# Designing a nanobody against SufU

The target is SufU, a zinc-dependent sulfurtransferase. Its binding site combines helical surfaces with neighboring loops and a short stretch of strand.

Target sequence: MQLDDLYRQVIMDHYQHPRNQGRIEGDALSIDMKNPTCGDEITLQLQIEDNIVKDVRFKGVGCSISMASASMMTEAIKGKTVEEALILSEEFRKMMKGEEVDDEELGDLESLAGVSKFPARIKCATLAWHAFERSAK

Starting nanobody, 119 residues: EVQLLESGGGLVQPGGSLRLSCAASGRSISSYLMAWFRQAPGKERELVSEILQEGITHYADSVKGRFTISRDNSKNTLYLQMNSLKPEDTAVYYCNALDLRRRDPSEYWGQGTLVTVSS

Predicted starting complex, target first:
């Protein structure tokens, strides 16, 4: 199995076994985002305490890339400060533009690097990150 | 390398049905994330439906419940069954094969097949 096949398998794992899917019980910021062109729809919930993302959950329907990206994002930002999570969001955006990034912090998100070459799919990969950025203002 | 050829488009009345086919050659469609896209005049190309290598499907909201994506790996062919067609479904429909790899990503498109829904 080639290394590139492993990245595809990571995307499918997150799509089939999403991390942090569901809702936060109690008080949480809630943001709805849609990409109507692809039928992607996500609700992101955040619990931020002392500038730390204490909990994050998502619900939604969408294409494999959008749901996998949401799963990876929630796993990557949970436990980080809001500033650390926003820095990670910027690195992900750079990767989607095809720019060189510091991939030590990206983890499973590296599996989405190839999406940068497919304009029709970039919106799928970035939907959850836009939801996070709007909610973290 | 895969080559994709769509067929089955045509003129149909509202409420009618069409079945699109996408015959693939060169490589097996089982190696790709297969999808149908469509593009109406003056609009962006949009995802209609996708089918994962494992067989799991996704549909755009505008077609959910009316369209069914499927594939036959033995014939190396992707299908789109389109029922209850509406004028807003009028578009060129494209077959798409996507192989997400960091080092050697690949995407392939067919030439498209025109679907016109008009009374």

Numbering is sequential along each chain, rather than by an antibody scheme. On the target, one helix presents Asp4, Tyr7, Arg8, Ile11, Met12, Tyr15 and Gln16. The site also takes in the segments around Cys38, Ser64, Phe118 and Arg121.

All structures and binding effects here are computed, and none has been measured. Every substitution is in the nanobody, and each design is compared with its parent, the best design so far.

## Glu54Leu + Arg102Gln

Glu54 in CDR2 grazes target Met12 and Gln16. Arg102 in CDR3 hydrogen-bonds to target Tyr7 and rests against it and Ala113.

The prediction classes this pair as affinity-reducing. No reliable binding pose emerges. The shorter glutamine may fail to reproduce arginine's contacts, though either substitution could be responsible.

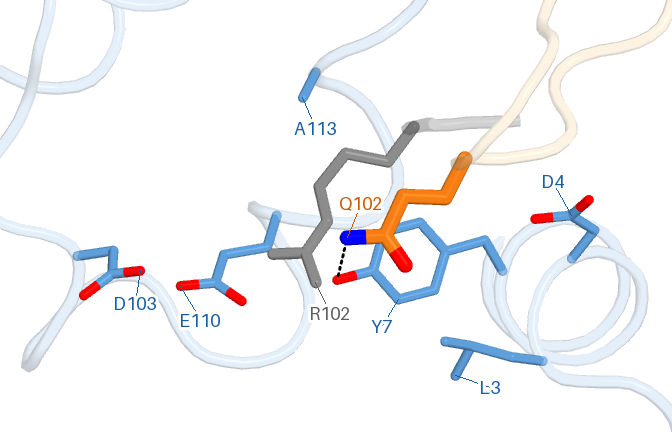
Arg102Gln, with the old side chain gray and the new one orange, near target Tyr7 and Ala113 in blue. Dashes in these pictures mark polar contacts in a single prediction; the text goes by what most predictions agree on, which may be fewer bonds.

## Leu52Glu + Thr57Asn

In CDR2, Leu52 lies against target Met12, Tyr15 and Ser64, while Thr57 just reaches Tyr15.

If these substitutions go ahead, the design is expected to roughly match the parent, which is kept. Glu52 retains only Met12, and Asn57 has no steady partner. Elsewhere, binder Asp104 gains a salt bridge to target Lys117, while binder Asp99 loses its bridge to Arg8 and binder Leu100 loses some packing. Gains and losses may offset each other.

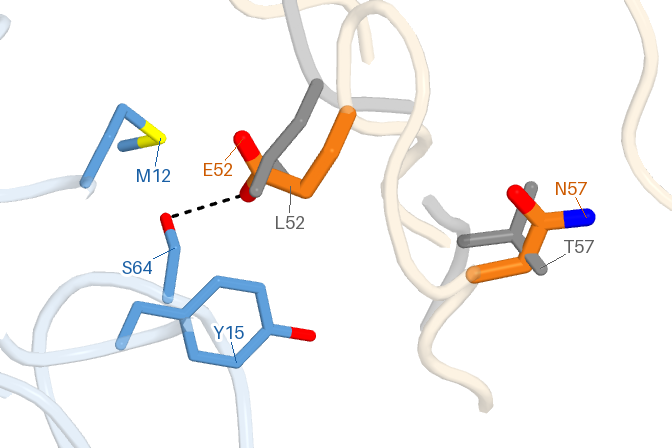
Leu52Glu + Thr57Asn beside target Met12, Tyr15 and Ser64.

## Ile56Asn + Ser106Ala

Ile56 in CDR2 contacts target Tyr15 and Gln16. Ser106 in CDR3 brushes target Phe118.

In terms of predicted binding, this design is superior and becomes the parent. Asn56 still meets Tyr15, and Ala106 remains marginal. An amide may suit these partly polar neighbors, but the contacts do not clearly explain the gain.

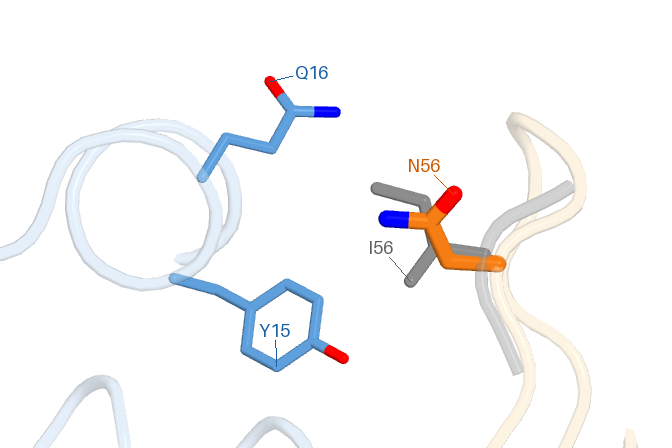
Ile56Asn beside target Tyr15 and Gln16.

## Leu100Phe + Pro105Thr

In CDR3, Leu100 packs against target Ile11 and Phe118, and Pro105 against target Gly114, Lys117 and Phe118.

Weaker binding is computed for this pair, and the nanobody cannot be placed with confidence. Phenylalanine may crowd the hydrophobic patch, or losing proline may loosen the loop that covers it.

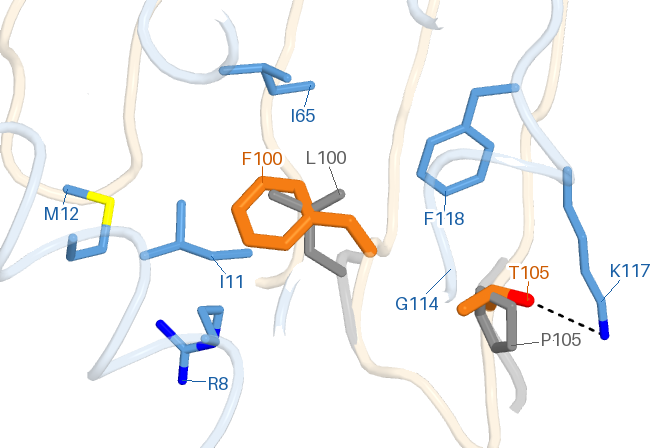
Leu100Phe + Pro105Thr near target Ile11, Gly114, Lys117 and Phe118.

## His58Tyr + Asp99Asn

His58 in CDR2 hydrogen-bonds to the backbone of target Cys38 and Gly62 and sits against Gly62 and Cys63. Asp99 in CDR3 forms a salt bridge with target Arg8.

In short, the predicted binding is far worse. No dependable pose is found. Tyrosine probably cannot reproduce the hydrogen-bond geometry of histidine, and asparagine removes a complementary charge. The two effects cannot be separated here.

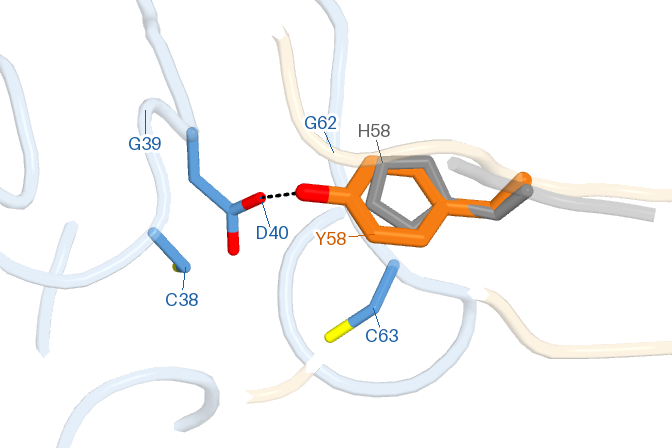
His58Tyr near target Cys38, Gly62 and Cys63.

## Thr57Ser + Leu98Asn + Ala106Thr

Thr57 in CDR2 lightly touches target Tyr15. In CDR3, Leu98 leans on target Phe118, which Ala106 only skims.

The computed verdict is that the trio destabilizes binding. Ser57 has no steady contact, Asn98 still meets Phe118, and Thr106 stays peripheral. Binder Leu100 loses Phe118, and binder Arg102 loses a salt bridge to target Asp103. A polar residue at 98 plausibly disturbs the nonpolar cluster around the ring.

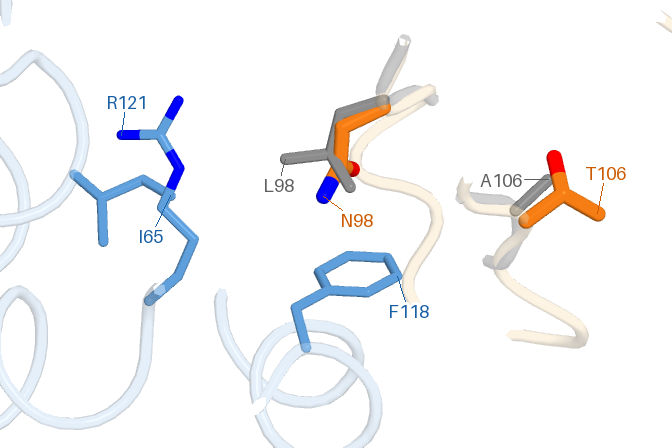
Leu98Asn + Ala106Thr near target Ile65, Phe118 and Arg121.

## Ala35Asp + Glu54Gln

Ala35 in CDR1 scarcely reaches target Arg121. In this parent, Glu54 hydrogen-bonds to target Gln16.

The design is classed as strongly affinity-reducing in the prediction, and its pose is uncertain. Position 35 usually has little room in a nanobody, so a carboxylate may be costly there even with an arginine nearby. Losing the charge at 54 may also contribute.

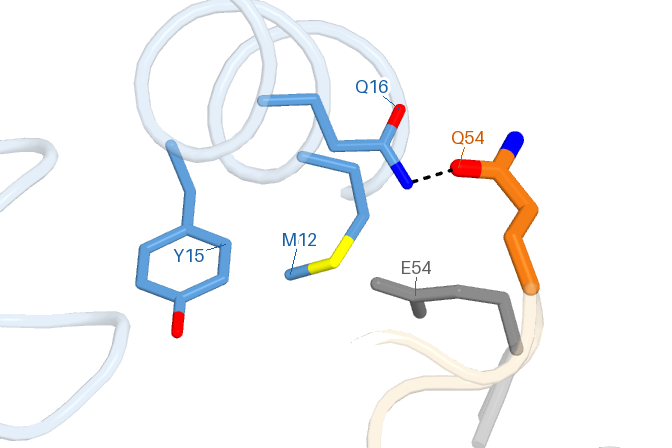
Glu54Gln beside target Met12, Tyr15 and Gln16.

## Leu52Ile + Arg101Ser

Leu52 contacts target Met12, Tyr15 and Ser64, and Arg101 in CDR3 rests on target Asp4.

With these substitutions, the design is predicted to outperform the parent, and both are carried forward. Ile52 keeps Met12 and Tyr15, and Ser101 keeps Asp4. Binder Leu100 gains packing against target Arg8, while binder Arg102 loses its bridge to target Asp103. Arg101 lay near Arg8 in the starting model, so relief of charge repulsion is one possible reason.

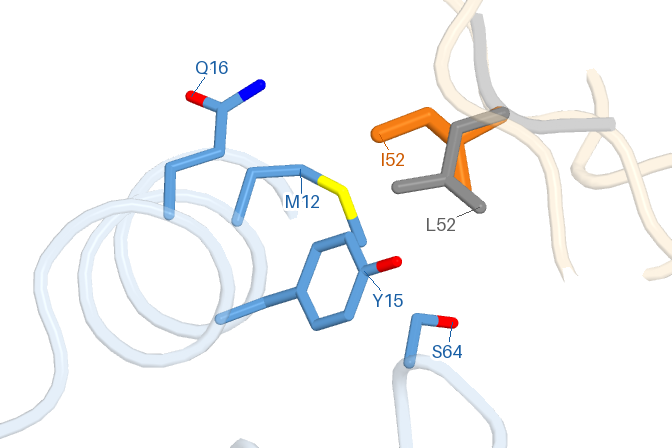
Leu52Ile beside target Met12, Tyr15 and Ser64.

## Glu50His + Ile52Phe

Glu50 in CDR2 touches target Cys63, hydrogen-bonds to the backbone and side chain of Ser64, and forms a salt bridge with Arg121. Ile52 sits on target Met12 and Tyr15.

As a binder, this design is expected to be far inferior to the parent. It has no trustworthy pose. Histidine probably cannot sustain the carboxylate's network, and phenylalanine may crowd the helix.

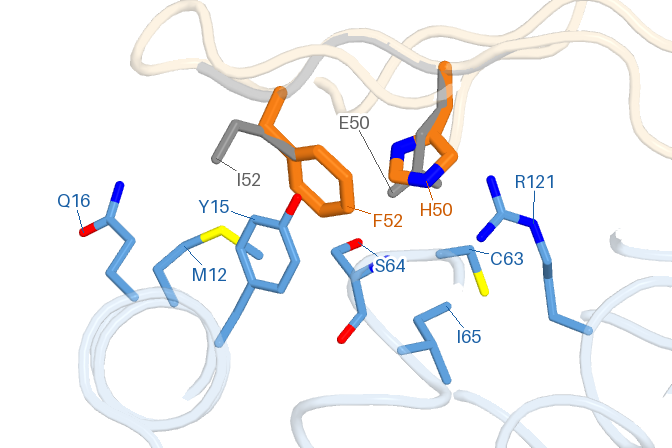
Glu50His + Ile52Phe, laid onto the earlier design's pose, near target Met12, Tyr15, Ser64 and Arg121.

## Glu50Asp + Ser101Pro

Glu50 links target Cys63, Ser64 and Arg121, while Ser101 touches target Asp4.

The computation gives much weaker binding. Asp50 keeps Cys63 and the hydrogen bonds to Ser64 but loses the salt bridge, and Pro101 still touches Asp4. Framework contacts rearrange: binder Leu47, for example, gives up target Thr37 and Cys38 for Cys63. Reach thus seems to matter at 50 as well as charge, although proline could also strain CDR3.

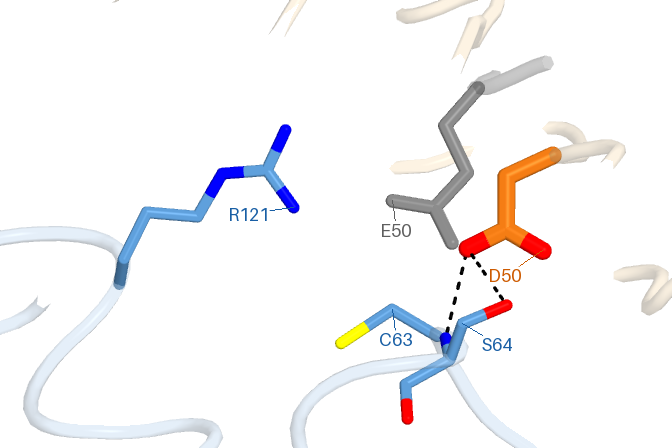
Glu50Asp beside target Cys63, Ser64 and Arg121.

## Leu100Arg + Arg102Phe

Leu100 lies against target Arg8 and Phe118. Arg102 packs against target Tyr7 and hydrogen-bonds to it.

Put briefly, the modelled result is far worse, with no settled pose. Arginine at 100 would bring positive charge next to Arg8, and a phenylalanine side chain cannot keep the hydrogen bond to Tyr7. Either might account for the loss.

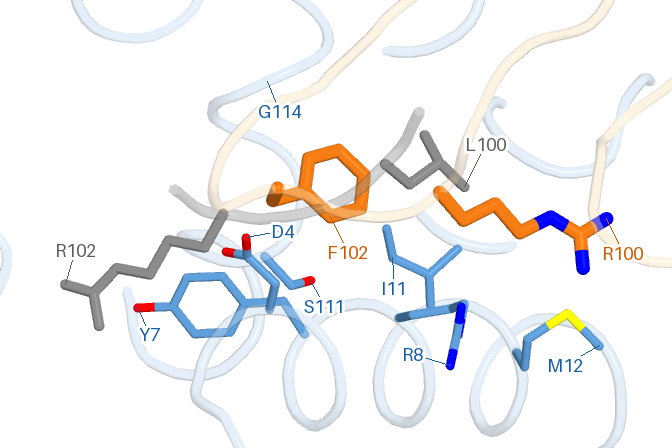
Leu100Arg + Arg102Phe near target Asp4, Tyr7, Arg8 and Ile11.

## Ile52Thr + Arg103Tyr

Ile52 contacts target Met12 and Tyr15. Arg103 in CDR3 forms a salt bridge with target Asp4.

The predicted verdict is stabilizing for binding, and this design becomes the parent. Thr52 keeps both partners. Tyr103 packs against target Leu3 and Asp4 and hydrogen-bonds to Asp4 through its own backbone, while binder Leu33 gains contact with target Ile65. The added packing may outweigh the lost salt bridge.

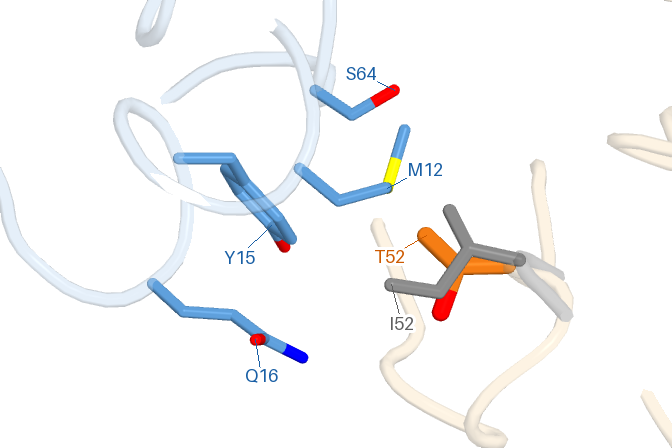
Ile52Thr beside target Met12, Tyr15 and Ser64.

## Leu100Asp + Arg102Glu

Leu100 now touches target Arg8, Ile11 and Phe118. Arg102 lies along target Asp4 and Tyr7, with a backbone-to-backbone hydrogen bond to Asp4.

This pair is predicted to be strongly affinity-reducing, and its placement is unresolved. Aspartate would put a charge against nonpolar side chains, and glutamate may be repelled by Asp4.

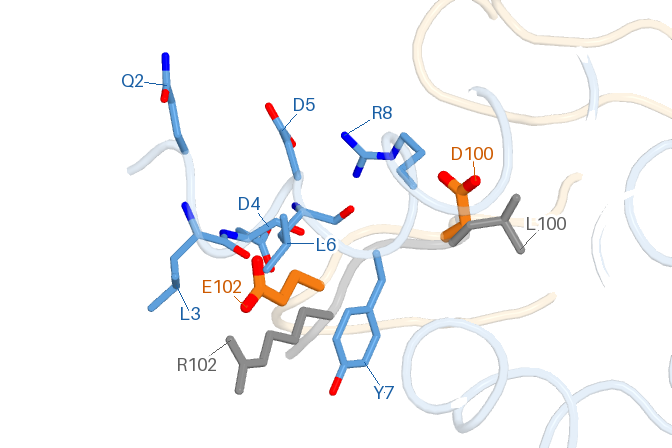
Leu100Asp + Arg102Glu, laid onto the earlier design's pose, near target Asp4, Tyr7 and Arg8.

## Arg102Tyr + Pro105Trp + Ala106Phe

Arg102 engages target Asp4 and Tyr7. Pro105 covers target Gly114 and Phe118, and Ala106 grazes Phe118.

If these substitutions are made, the parent is expected to remain by far the better binder. No convincing pose results. Three aromatic side chains may be too bulky for this closely fitted loop, especially with proline's constraint removed.

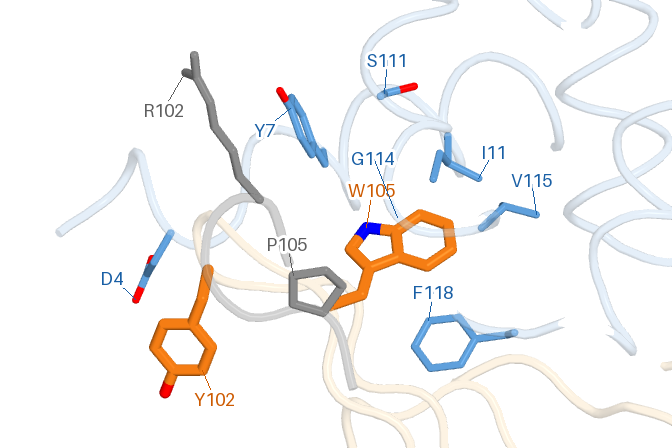
Arg102Tyr + Pro105Trp near target Asp4, Tyr7, Gly114 and Phe118.

## Glu50Arg + Asp104Glu

Glu50 holds its network with target Cys63, Ser64 and Arg121. Asp104 in CDR3 only brushes target Asp4.

In predicted binding, the design is far inferior to the parent, and its geometry is uncertain. Charge reversal at 50 is the likelier cause, since it would turn attraction to Arg121 into repulsion.

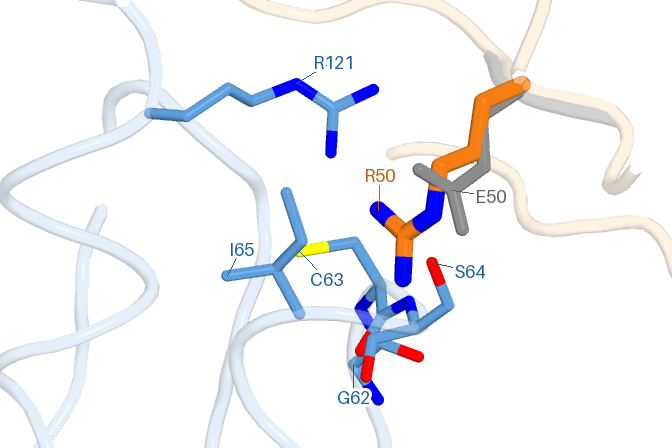
Glu50Arg, laid onto the earlier design's pose, near target Cys63, Ser64 and Arg121.

## Glu54Asp + Tyr103Leu + Asp104Asn

Glu54 here makes only glancing contact with target Met12 and Gln16. Tyr103 rests on target Leu3 and Asp4 and has a backbone hydrogen bond to Asp4, which binder Asp104 hardly touches.

Tighter binding is computed, and all three substitutions are kept. Asp54 hydrogen-bonds to Gln16, Leu103 retains the packing and backbone bond with Asp4, and Asn104 stays marginal. Binder Gln53 gains target Met12, while binder Leu100 loses target Ile11. The shorter acid may meet Gln16 more readily, and a neutral residue at 104 may ease repulsion from Asp4.

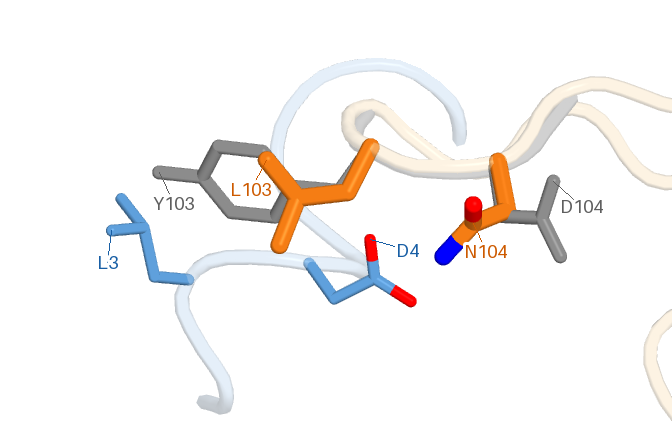
Tyr103Leu + Asp104Asn beside target Leu3 and Asp4.

## The resulting nanobody

The best design overall carries Leu52Thr + Glu54Asp + Ile56Asn + Arg101Ser + Arg103Leu + Asp104Asn + Ser106Ala. It is predicted to bind far better than the starting nanobody, with a confidently modelled interface.

Final sequence: EVQLLESGGGLVQPGGSLRLSCAASGRSISSYLMAWFRQAPGKERELVSEITQDGNTHYADSVKGRFTISRDNSKNTLYLQMNSLKPEDTAVYYCNALDLSRLNPAEYWGQGTLVTVSS

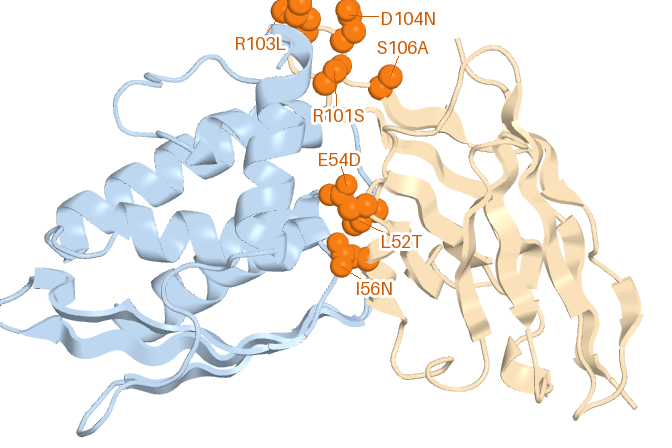
The final complex, with the target pale blue, the binder pale orange and side chains that differ from the start as orange spheres.

## What SufU wants from a binder

Because substitutions always come in groups here, preferences at single positions are inferences.

The predictions favor a polar core in CDR2. Glu50 has the charge and length to join target Ser64 and Arg121, and His58 bonds to the backbone of target Cys38 and Gly62. In CDR3, they favor nonpolar Leu98, Leu100 and Pro105 around target Phe118, with Arg102 along target Asp4 and Tyr7. Every design replacing one of these residues is predicted to bind less well. Framework Phe37 and Leu47 add contacts with the target's loops.

The predicted gains come around that core. Compact polar side chains, Thr52, Asp54 and Asn56, suit the helix face at target Met12, Tyr15 and Gln16. Near target Asp4, uncharged residues at 101, 103 and 104 are favored, with 103 supplying packing and a backbone hydrogen bond.

The predictions argue against shortening or reversing the acid at 50, putting charge at 35 or 100, making 98 polar, or placing an acid at 102. They also disfavor designs with bulky aromatics at 52, 100, 102, 105 or 106, or with tyrosine in place of His58.